# Shaping an antibody against UDP-N-acetylglucosamine kinase

The target is UDP-N-acetylglucosamine kinase from Candidatus Glomeribacter gigasporarum.

Target sequence: MRCVICAGPNGSGKTSMITAIAGSEVFSPDFQLIKTKKFVNPDEIANSLKTEFELPEQKHARERLAQQQAIMERRCLIDARESFAFETVMSHPSRISEMLLLKQNNYYLRIYFVSTSDPNINVARVAHRVESQTTTGHDVEPKKVVQRYWRSLQLLPKAIETADEIFIFDNSIWGADHPIPQASITDRGSHCMNPCKRG

Starting antibody Fv, with heavy chain (HC) and light chain (LC) each numbered sequentially: VH: EVQLQQSGPELVKPGASVKMSCKASGYNFRLAFMHWVKQKPGQGLEWIGYIISLLGFAKYNEKFKGKATLTSDKSSSTAYMELSSLTSEDSAVYYCARDQGTSYWGQGTLVTVSA VL: DIVMTQSPATLSVTPGDRVSLSCRASQSEGLVVHWYRQKSHESPRLLIKYTKNLVSGIPSRFSGSGSGSDFTLSINSVEPEDVGVYYCQNQSMFSSTFGSGTKLEIK

Folding the sequences together gives this model.
């Protein structure tokens, strides 16, 4: 059984990373898992709730319910012993607890982590996304973008230790076709895929 | 083959400091965690902390903050632990271990603090 | 910090006995347990990781179970070579502490 986690702070380019995975022969099996209905995406759940939570002031309630439903969906998949994928900012300690639960249930855990060199890049990209209205992403306050950027990096050491494989990408460059791989870590033969940078 | 070779026994005086080493081979040292564990004679295991060179980061059990200092040298694939202001309570075997929940332990370094 | 309480402190058994070693965490949130055996003058040896996963090369008479705050290492037919001190270690976001150990002896 496999679990693929697409992780990183708001505005880091998780969607660009997923597109890069889709275009790569090396990562093609993970893309098939991401394409299926077994890809748990809280933003899609939140969008599906808009008909019940129409008012602007209901936005936070809608988003909280979507996160709760995503957690429940993942628990059902684990109980059913299904391979699956999900997307997360990975800014709350419970994500590490969930990774440990996956390991306890004999999942092979692979993490694709994308970040940038500067949280201000993330803030600018979130602002651009909202202005262009070209994505299903949500408007997140600049303070929260910066908070979650640092919180996600604080969890990364434990994620690295817990995962069977982790691939770390830098998406600092605007307009790049895909994030630049920075490191890969496997359970026996840890190695860099490209010149190493801190994310 | 993953191997962790620790430095030899140390006999030191109270109030002094000691620095011990753990030389790693058989894996990418920069990308893995090095944990340190204390065991007093006839007693159990105590987790001291870890260091990971990739992140330039060490984390400590609160009990050992100010007592232990963890460093590493990527060029020699060696992790170090320094113990300061030694007392008889610091007399123990000290182990290094790669990652948590692991089969890869060093052989231990005996530290004896004696007047 | 999570305190890991192991019981009993010492367990005297006859070869062939089925035994259970207990490990209880002071908190029940998001943790797993690793089990080690340490023989005299040796480094600890990992037996079980992530609460229930038997390590390659460890005999199948060893098994692990538990959830929440209560964890158990079982040996379904003790052999003389199993003598040693058994430690549990928690792994969580915030803690990596060991239990006090259970000494297993042959009568």
């Amino acid at each position: 059984m496999r679990c693929v986690i697409c992780a990183g702070p708001n505005g880091s380019g998780k969607t660009s990373m997923i597109t890069a995975i889709a275009g790569s022969e090396v990562f093609s099996p993970d893309f098939q898992l991401i394409k299926t209905k077994k890809f748990v995406n809280p933003d899609e759940i939140a969008n599906s709730l808009k008909t019940e939570f129409e008012l602007p002031e209901q936005k936070h309630a809608r988003e909280r319910l979507a996160q709760q439903q995503a957690i429940m969906e993942r628990r059902c998949l684990i109980d059913a012993r299904e391979s699956f994928a999900f997307e997360t900012v990975m800014s709350h300690p419970s994500r590490i607890s969930e990774m440990l639960l996956l390991k306890q249930n004999n999942y092979y855990l692979r993490i694709y982590f994308v970040s940038t060199s500067d949280p201000n890049i993330n803030v600018a990209r979130v602002a651009h996304r909202v202005e262009s209205q070209t994505t299903t992403g949500h408007d997140v306050e600049p303070k929260k973008v910066v908070q979650r950027y640092w919180r996600s990096l604080q969890l990364l050491p434990k994620a690295i230790e817990t995962a069977d494989e982790i691939f770390i990408f830098d998406n600092s460059i605007w307009g790049a076709d895909h994030p630049i791989p920075q490191a890969s870590i496997t359970d026996r033969g840890s190695h860099c895929m490209n010149p190493c940078k801190r994310g | 083959e993953v191997q962790l070779q620790q430095s030899g026994p140390e006999l030191v005086k109270p109030g002094a400091s000691v620095k011990m080493s753990c030389k790693a081979s058989g894996y990418n040292f920069r990308l893995a965690f090095m944990h340190w564990v204390k065991q007093k004679p006839g007693q159990g295991l105590e987790w001291i902390g870890y260091i990971i060179s990739l992140l330039g980061f060490a984390k400590y059990n609160e009990k050992f903050k100010g007592k232990a200092t963890l460093t590493s040298d990527k060029s020699s694939s060696t992790a170090y632990m320094e113990l300061s202001s030694l007392t008889s309570e610091d007399s123990a075997v000290y182990y290094c271990a790669r990652d948590q929940g692991t089969s890869y332990w060093g052989q231990g370094t005996l530290v004896t603090v004696s007047a | 910090d999570i305190v890991m309480t192991q019981s009993p402190a010492t367990l005297s058994v006859t070869p062939g006995d089925r035994v259970s070693l207990s490990c209880r965490a002071s908190q029940s949130e998001g943790l797993v347990v690793h089990w080690y055996r340490q023989k005299s003058h040796e480094s600890p040896r990992l037996l079980i990781k992530y609460t229930k996963n038997l390590v390659s090369g460890i005999p199948s008479r060893f098994s692990g179970s538990g959830s929440g705050s209560d964890f158990t290492l079982s040996i379904n037919s003790v052999e003389p070579e199993d003598v040693g001190v058994y430690y549990c270690q928690n792994q969580s976001m915030f803690s990596s502490t060991f239990g006090s150990g259970t000494k297993l002896e042959i009568k």

None of these antibodies has been made or tested, so every structure and outcome is a computed prediction.

## The HC loops and LC Y50

Does combining HC F33I, LC Y50T and LC S92V weaken or strengthen predicted binding? It weakens it greatly, and the starting design remains the running best. HC F33 packs against target P157, I160 and E161, LC Y50 lies against target K103 and Q104, and LC S92 only grazes target L100 and K158. The variant cannot be placed reliably on the target. Losing two broad aromatic surfaces is a plausible cause, though the three substitutions cannot be judged separately.

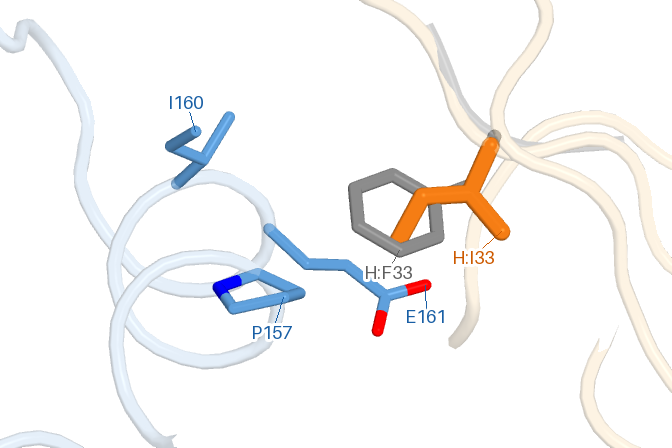
HC F33I, overlaid on the earlier pose near target P157, I160 and E161, with the old side chain gray, the new one orange and target residues blue. The close-ups each come from a single predicted structure, whose polar contacts are dashed; only those that persist from model to model count as bonds in the text.

Should HC G101K be considered a downgrade from the running best? Yes, a predicted downgrade. The glycine makes no lasting target contact, yet lysine leaves the complex without a dependable pose. Glycine permits backbone turns that other residues resist, so the third HC loop may need its flexibility or small size.

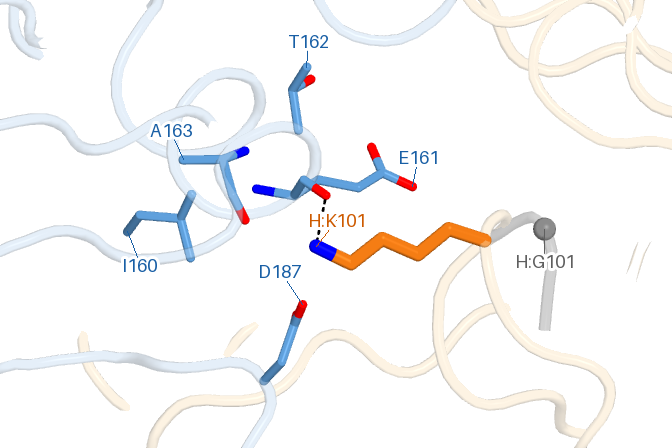
HC G101K, with target I160, E161, T162 and D187.

Is the variant with HC N28I and HC F57D expected to keep, gain or lose binding? It is likely to gain, and it becomes the running best. Position 28 gives up its packing on target S190, while D57 brushes target P157, which the phenylalanine did not steadily reach. Elsewhere, HC R98 now packs on target R188 and hydrogen-bonds to its backbone. The benefit may therefore be indirect, and neither substitution can claim it alone.

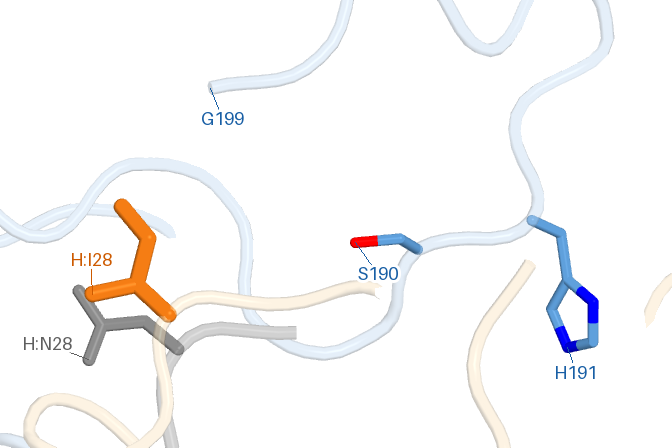
HC N28I, with target S190, H191 and G199.

Does pairing HC Y104E with LC Y50T improve binding, or is it a liability? It is a severe predicted liability, and both are discarded. HC Y104 only skims target S190, whereas LC Y50 rests on target K103. No convincing pose remains afterward. Threonine is probably too short to cover the lysine's hydrocarbon stem, although the new charge at HC 104 could also be responsible.

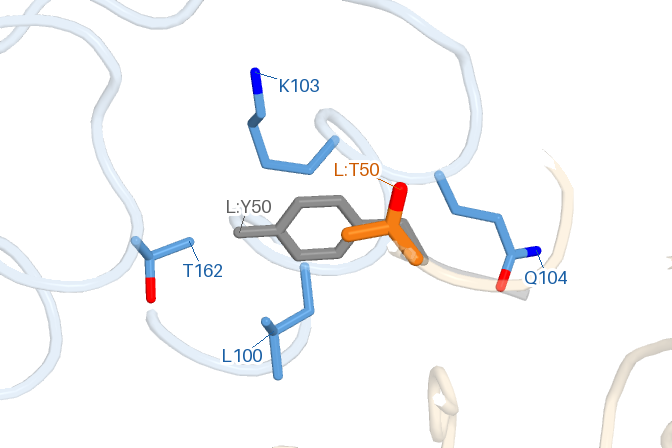
LC Y50T, overlaid on the earlier pose near target L100, K103 and Q104.

## The second LC loop

Do HC L55T, LC K52S and LC N53Q together leave binding unchanged? No, predicted binding falls steeply, and none is kept. In the running best, HC L55 covers target P157 and I160, LC K52 leans on target Q104, and LC N53 hydrogen-bonds to target N106 and the K103 backbone. The variant has no trustworthy pose. Disturbing both sides of the interface at once may be too much, and threonine offers less nonpolar surface than leucine.

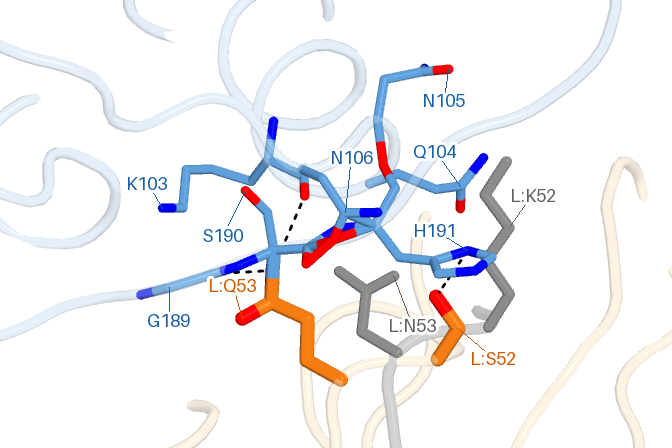
LC N53Q and K52S, with target K103, Q104, N105 and N106.

Is HC Y104L with LC Y50D and LC T51N a good idea or a bad one for binding? By the prediction, a very bad one, so the running best stands. The substitutions replace a light touch on target S190, the tyrosine's packing on target K103, and the threonine's hydrogen bond and packing with target Q104. No reliable pose emerges. Aspartate near a lysine might seem attractive, but any charge pairing fails to rescue this combination.

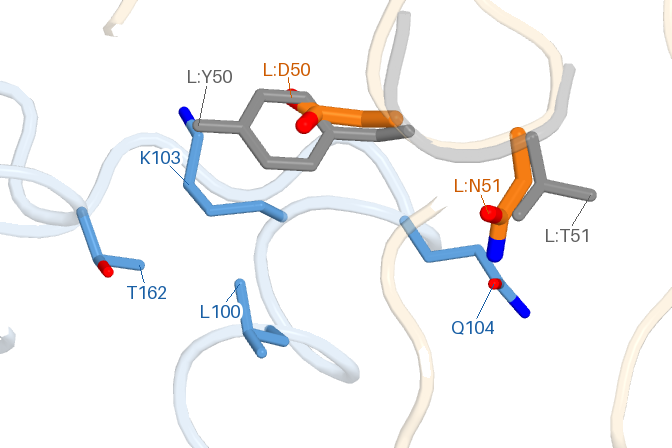
LC Y50D and T51N, overlaid on the earlier pose near target L100, K103 and Q104.

## The LC loops along the target's helices

Does LC M93V weaken or strengthen binding? It strengthens predicted binding and joins the running best. Methionine reaches target P93, I96, L155 and K158, while valine packs only on P93 and I96. Fewer contacts can thus accompany a better design. A compact, nonpolar side chain may fit this patch with less loss of flexibility than a long methionine.

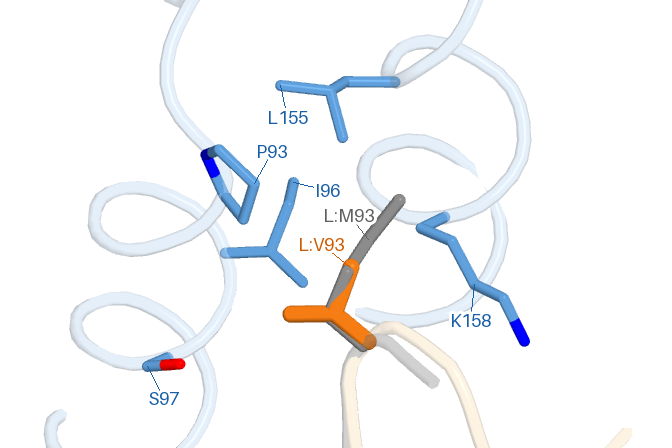
LC M93V, with target P93, I96, L155 and K158.

Would LC V32I with LC K52S count as a downgrade from the running best? Yes, the modelled result is worse, and both are dropped. Isoleucine keeps valine's packing on target L100 and Q104, but serine only grazes target Q104 and N106, where lysine packed on Q104. The antibody also shifts: HC F33 trades target I160 and E161 for K158, and HC I52 reaches target P157. Either the extra bulk at LC 32 or the thinner contact at LC 52 could be the cost.

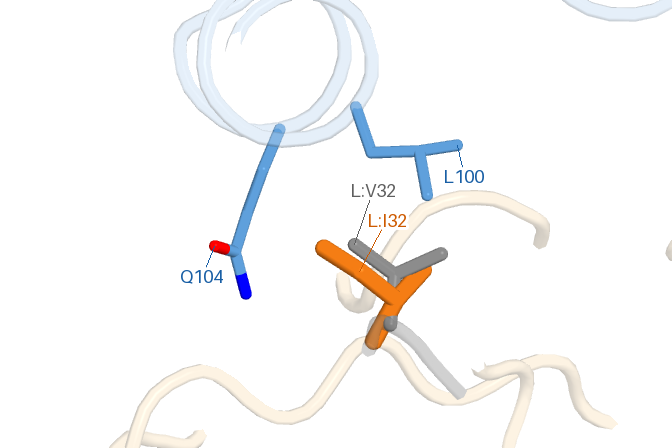
LC V32I, with target L100 and Q104.

Is the variant carrying LC L31N, T51L and N53Q expected to keep, gain or lose binding? A gain is expected, and all three enter the running best. LC N31 forms a backbone hydrogen bond to target Q104, where leucine had no steady contact. LC L51 gives up threonine's hydrogen bond to Q104 but still packs against it. LC Q53 keeps the bond to the target's K103 backbone and loses the one to N106.

The pose shifts too, bringing HC L55 onto target Q154. HC F33 and I52 change partners as in the previous step, so that rearrangement alone is unlikely to decide either outcome. N53Q also appeared in a poor variant earlier, a reminder that a group's result is not a verdict on each member.

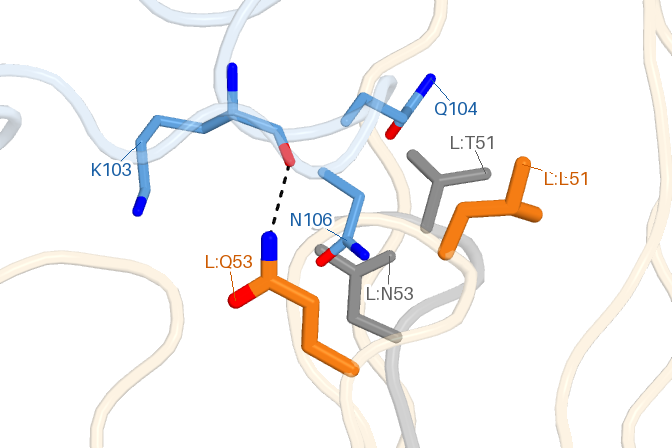
LC N53Q and T51L, with target K103, Q104 and N106.

Does LC G30E improve binding, or is it a liability? It is a predicted liability and is not retained. Neither residue steadily touches the target. Even so, HC Q100 loses its hydrogen bond to target K158, LC V93 leaves target P93, and LC F94 moves from K158 to P93. HC Y50 picks up packing on K158. Replacing glycine may reshape the first LC loop and unsettle its neighbours.

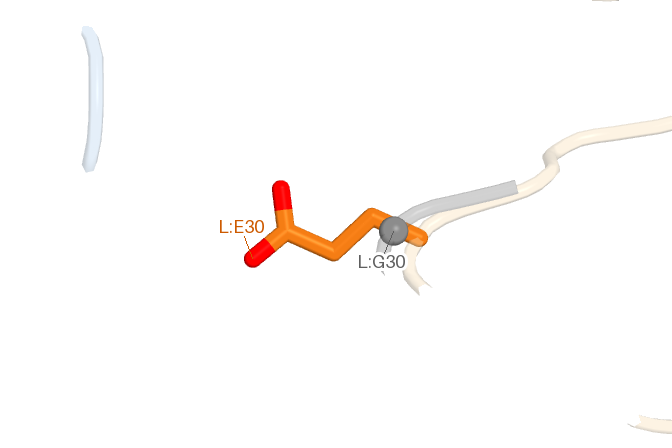
LC G30E, with no target residue near enough to be drawn.

Do HC A32F, LC V32I and LC V55E leave binding unchanged? No, computed binding drops sharply, and the running best stays. Of the original residues, only LC V32 has steady target contacts, with L100 and Q104. The variant finds no credible pose. Because V32I kept those contacts in an earlier step, suspicion falls on the added ring, the added charge or the combination.

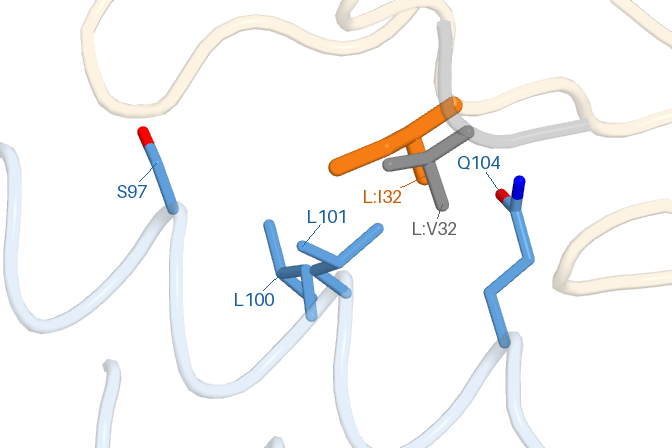
LC V32I, with target S97, L100, L101 and Q104.

## Aromatic residues and the third loops

Is HC F33L with LC Y50A and LC Q91W a good idea or a bad one? A bad one, with a large predicted loss, and it is set aside. Beforehand, HC F33 packs on target P157 and K158, LC Y50 spans target L100, K103 and Q104, and LC Q91 meets target L100. Afterward, no pose can be trusted. Two rings disappear, and a bulky tryptophan elsewhere does not compensate and may add crowding.

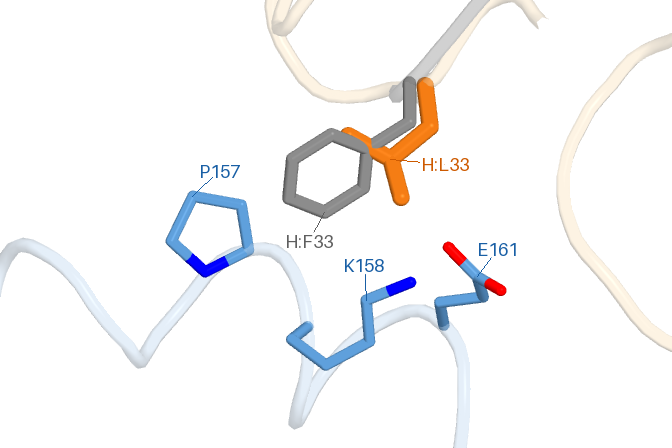
HC F33L, overlaid on the earlier pose near target P157, K158 and E161.

Does LC K52S with LC F94S weaken or strengthen binding? It weakens predicted binding, so neither is carried forward. LC K52 has no steady contact in the running best, and its replacement just brushes target N106. LC F94 packs on target L155 and K158, whereas serine scarcely reaches K158. HC Q100 also loses its bond to K158, and LC Y50 and V93 lose target L100 and P93, respectively. The missing ring is the likelier cause, though it is not tested alone.

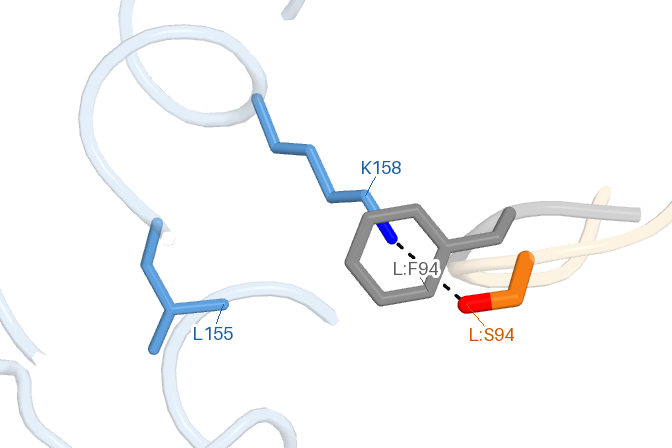
LC F94S, with target L155 and K158.

Should HC L54M, HC Q100H and LC Y50Q together be considered a downgrade? Yes, a major predicted downgrade, leaving the running best in place. HC L54 only grazes target P157, but HC Q100 hydrogen-bonds to target K158 and makes a backbone hydrogen bond with E161. LC Y50 covers target L100, K103 and Q104. The variant yields no dependable pose, perhaps because histidine cannot match glutamine's reach while glutamine cannot match tyrosine's flat face.

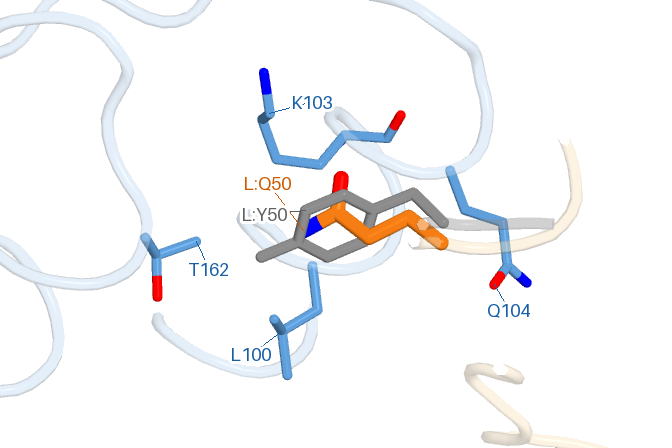
LC Y50Q, overlaid on the earlier pose near target L100, K103 and Q104.

Is the variant with LC L51T and LC V93I expected to keep, gain or lose binding? It is expected to lose a great deal, and both are rejected. Threonine barely reaches target Q104, which leucine packs against. LC I93 keeps target I96 and a backbone hydrogen bond with K158, but exchanges valine's packing on P93 and S97 for packing on K158. HC Q100 loses its bond to K158, and new HC contacts elsewhere do not make up the difference. Threonine served at LC 51 in earlier designs, so its value may depend on its neighbours and the pose.

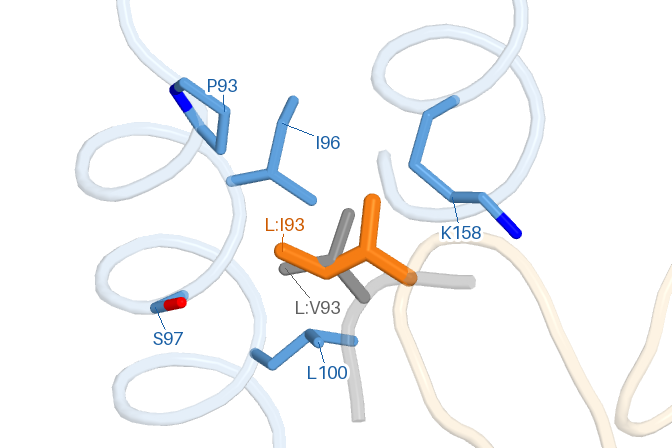
LC V93I, with target P93, I96, S97 and K158.

Does combining HC I28T, HC L31V and LC F94Y improve binding, or is it a liability? The prediction makes it a liability, and none is adopted. HC T28 loses a faint contact with target S190, while HC V31 packs on target P157 and I160, where leucine only skimmed P157. LC Y94 leaves target L155 and K158 for P93. As the pose shifts, HC L55 loses target Q154 and P157, and HC Q100 loses its bond to K158. These losses may outweigh the new contacts.

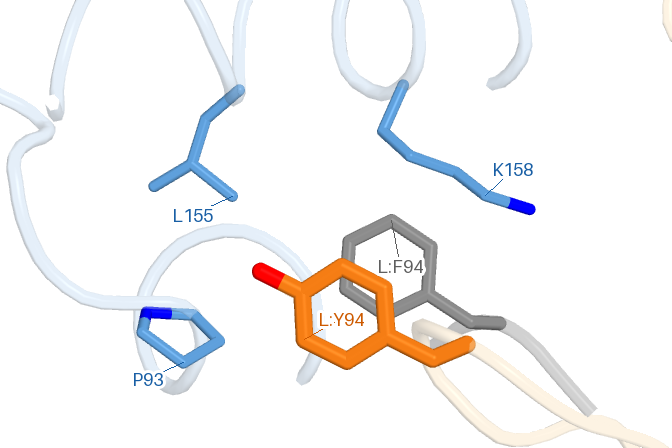
LC F94Y, with target P93, L155 and K158.

## What this target wants from a binder

The overall best carries HC N28I and F57D with LC L31N, T51L, N53Q and M93V. It is predicted to be far better than the start, with moderate confidence in its interface.

Final sequence: VH: EVQLQQSGPELVKPGASVKMSCKASGYIFRLAFMHWVKQKPGQGLEWIGYIISLLGDAKYNEKFKGKATLTSDKSSSTAYMELSSLTSEDSAVYYCARDQGTSYWGQGTLVTVSA VL: DIVMTQSPATLSVTPGDRVSLSCRASQSEGNVVHWYRQKSHESPRLLIKYLKQLVSGIPSRFSGSGSGSDFTLSINSVEPEDVGVYYCQNQSVFSSTFGSGTKLEIK

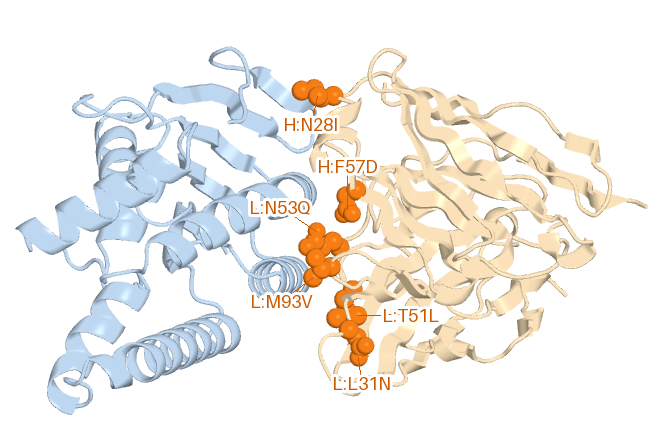
The final complex, with the target pale blue, the antibody pale orange and side chains that differ from the start as orange spheres.

Around target L100, K103 and Q104, the predictions favor an aromatic LC Y50, flanked by nonpolar V32 and L51 and supported by Q91. Hydrogen bonds from LC Q53 and the LC 31 and 33 backbones complete this patch. At target P93, I96 and S97, they favor a small valine at LC 93, the one gain traced to a single substitution.

Around target L155, P157 and K158, the predictions favor phenylalanines at HC 33 and LC 94, nonpolar HC I52 and L55, and a polar HC Q100. That glutamine's hydrogen bond to K158 disappears in several poorer variants.

They argue against lysine at HC 101 and glutamate at LC 30, although neither original glycine steadily touches the target. They also discourage removing the interface's rings. Every variant lacking LC Y50 or HC F33 fares far worse, though always with other substitutions present.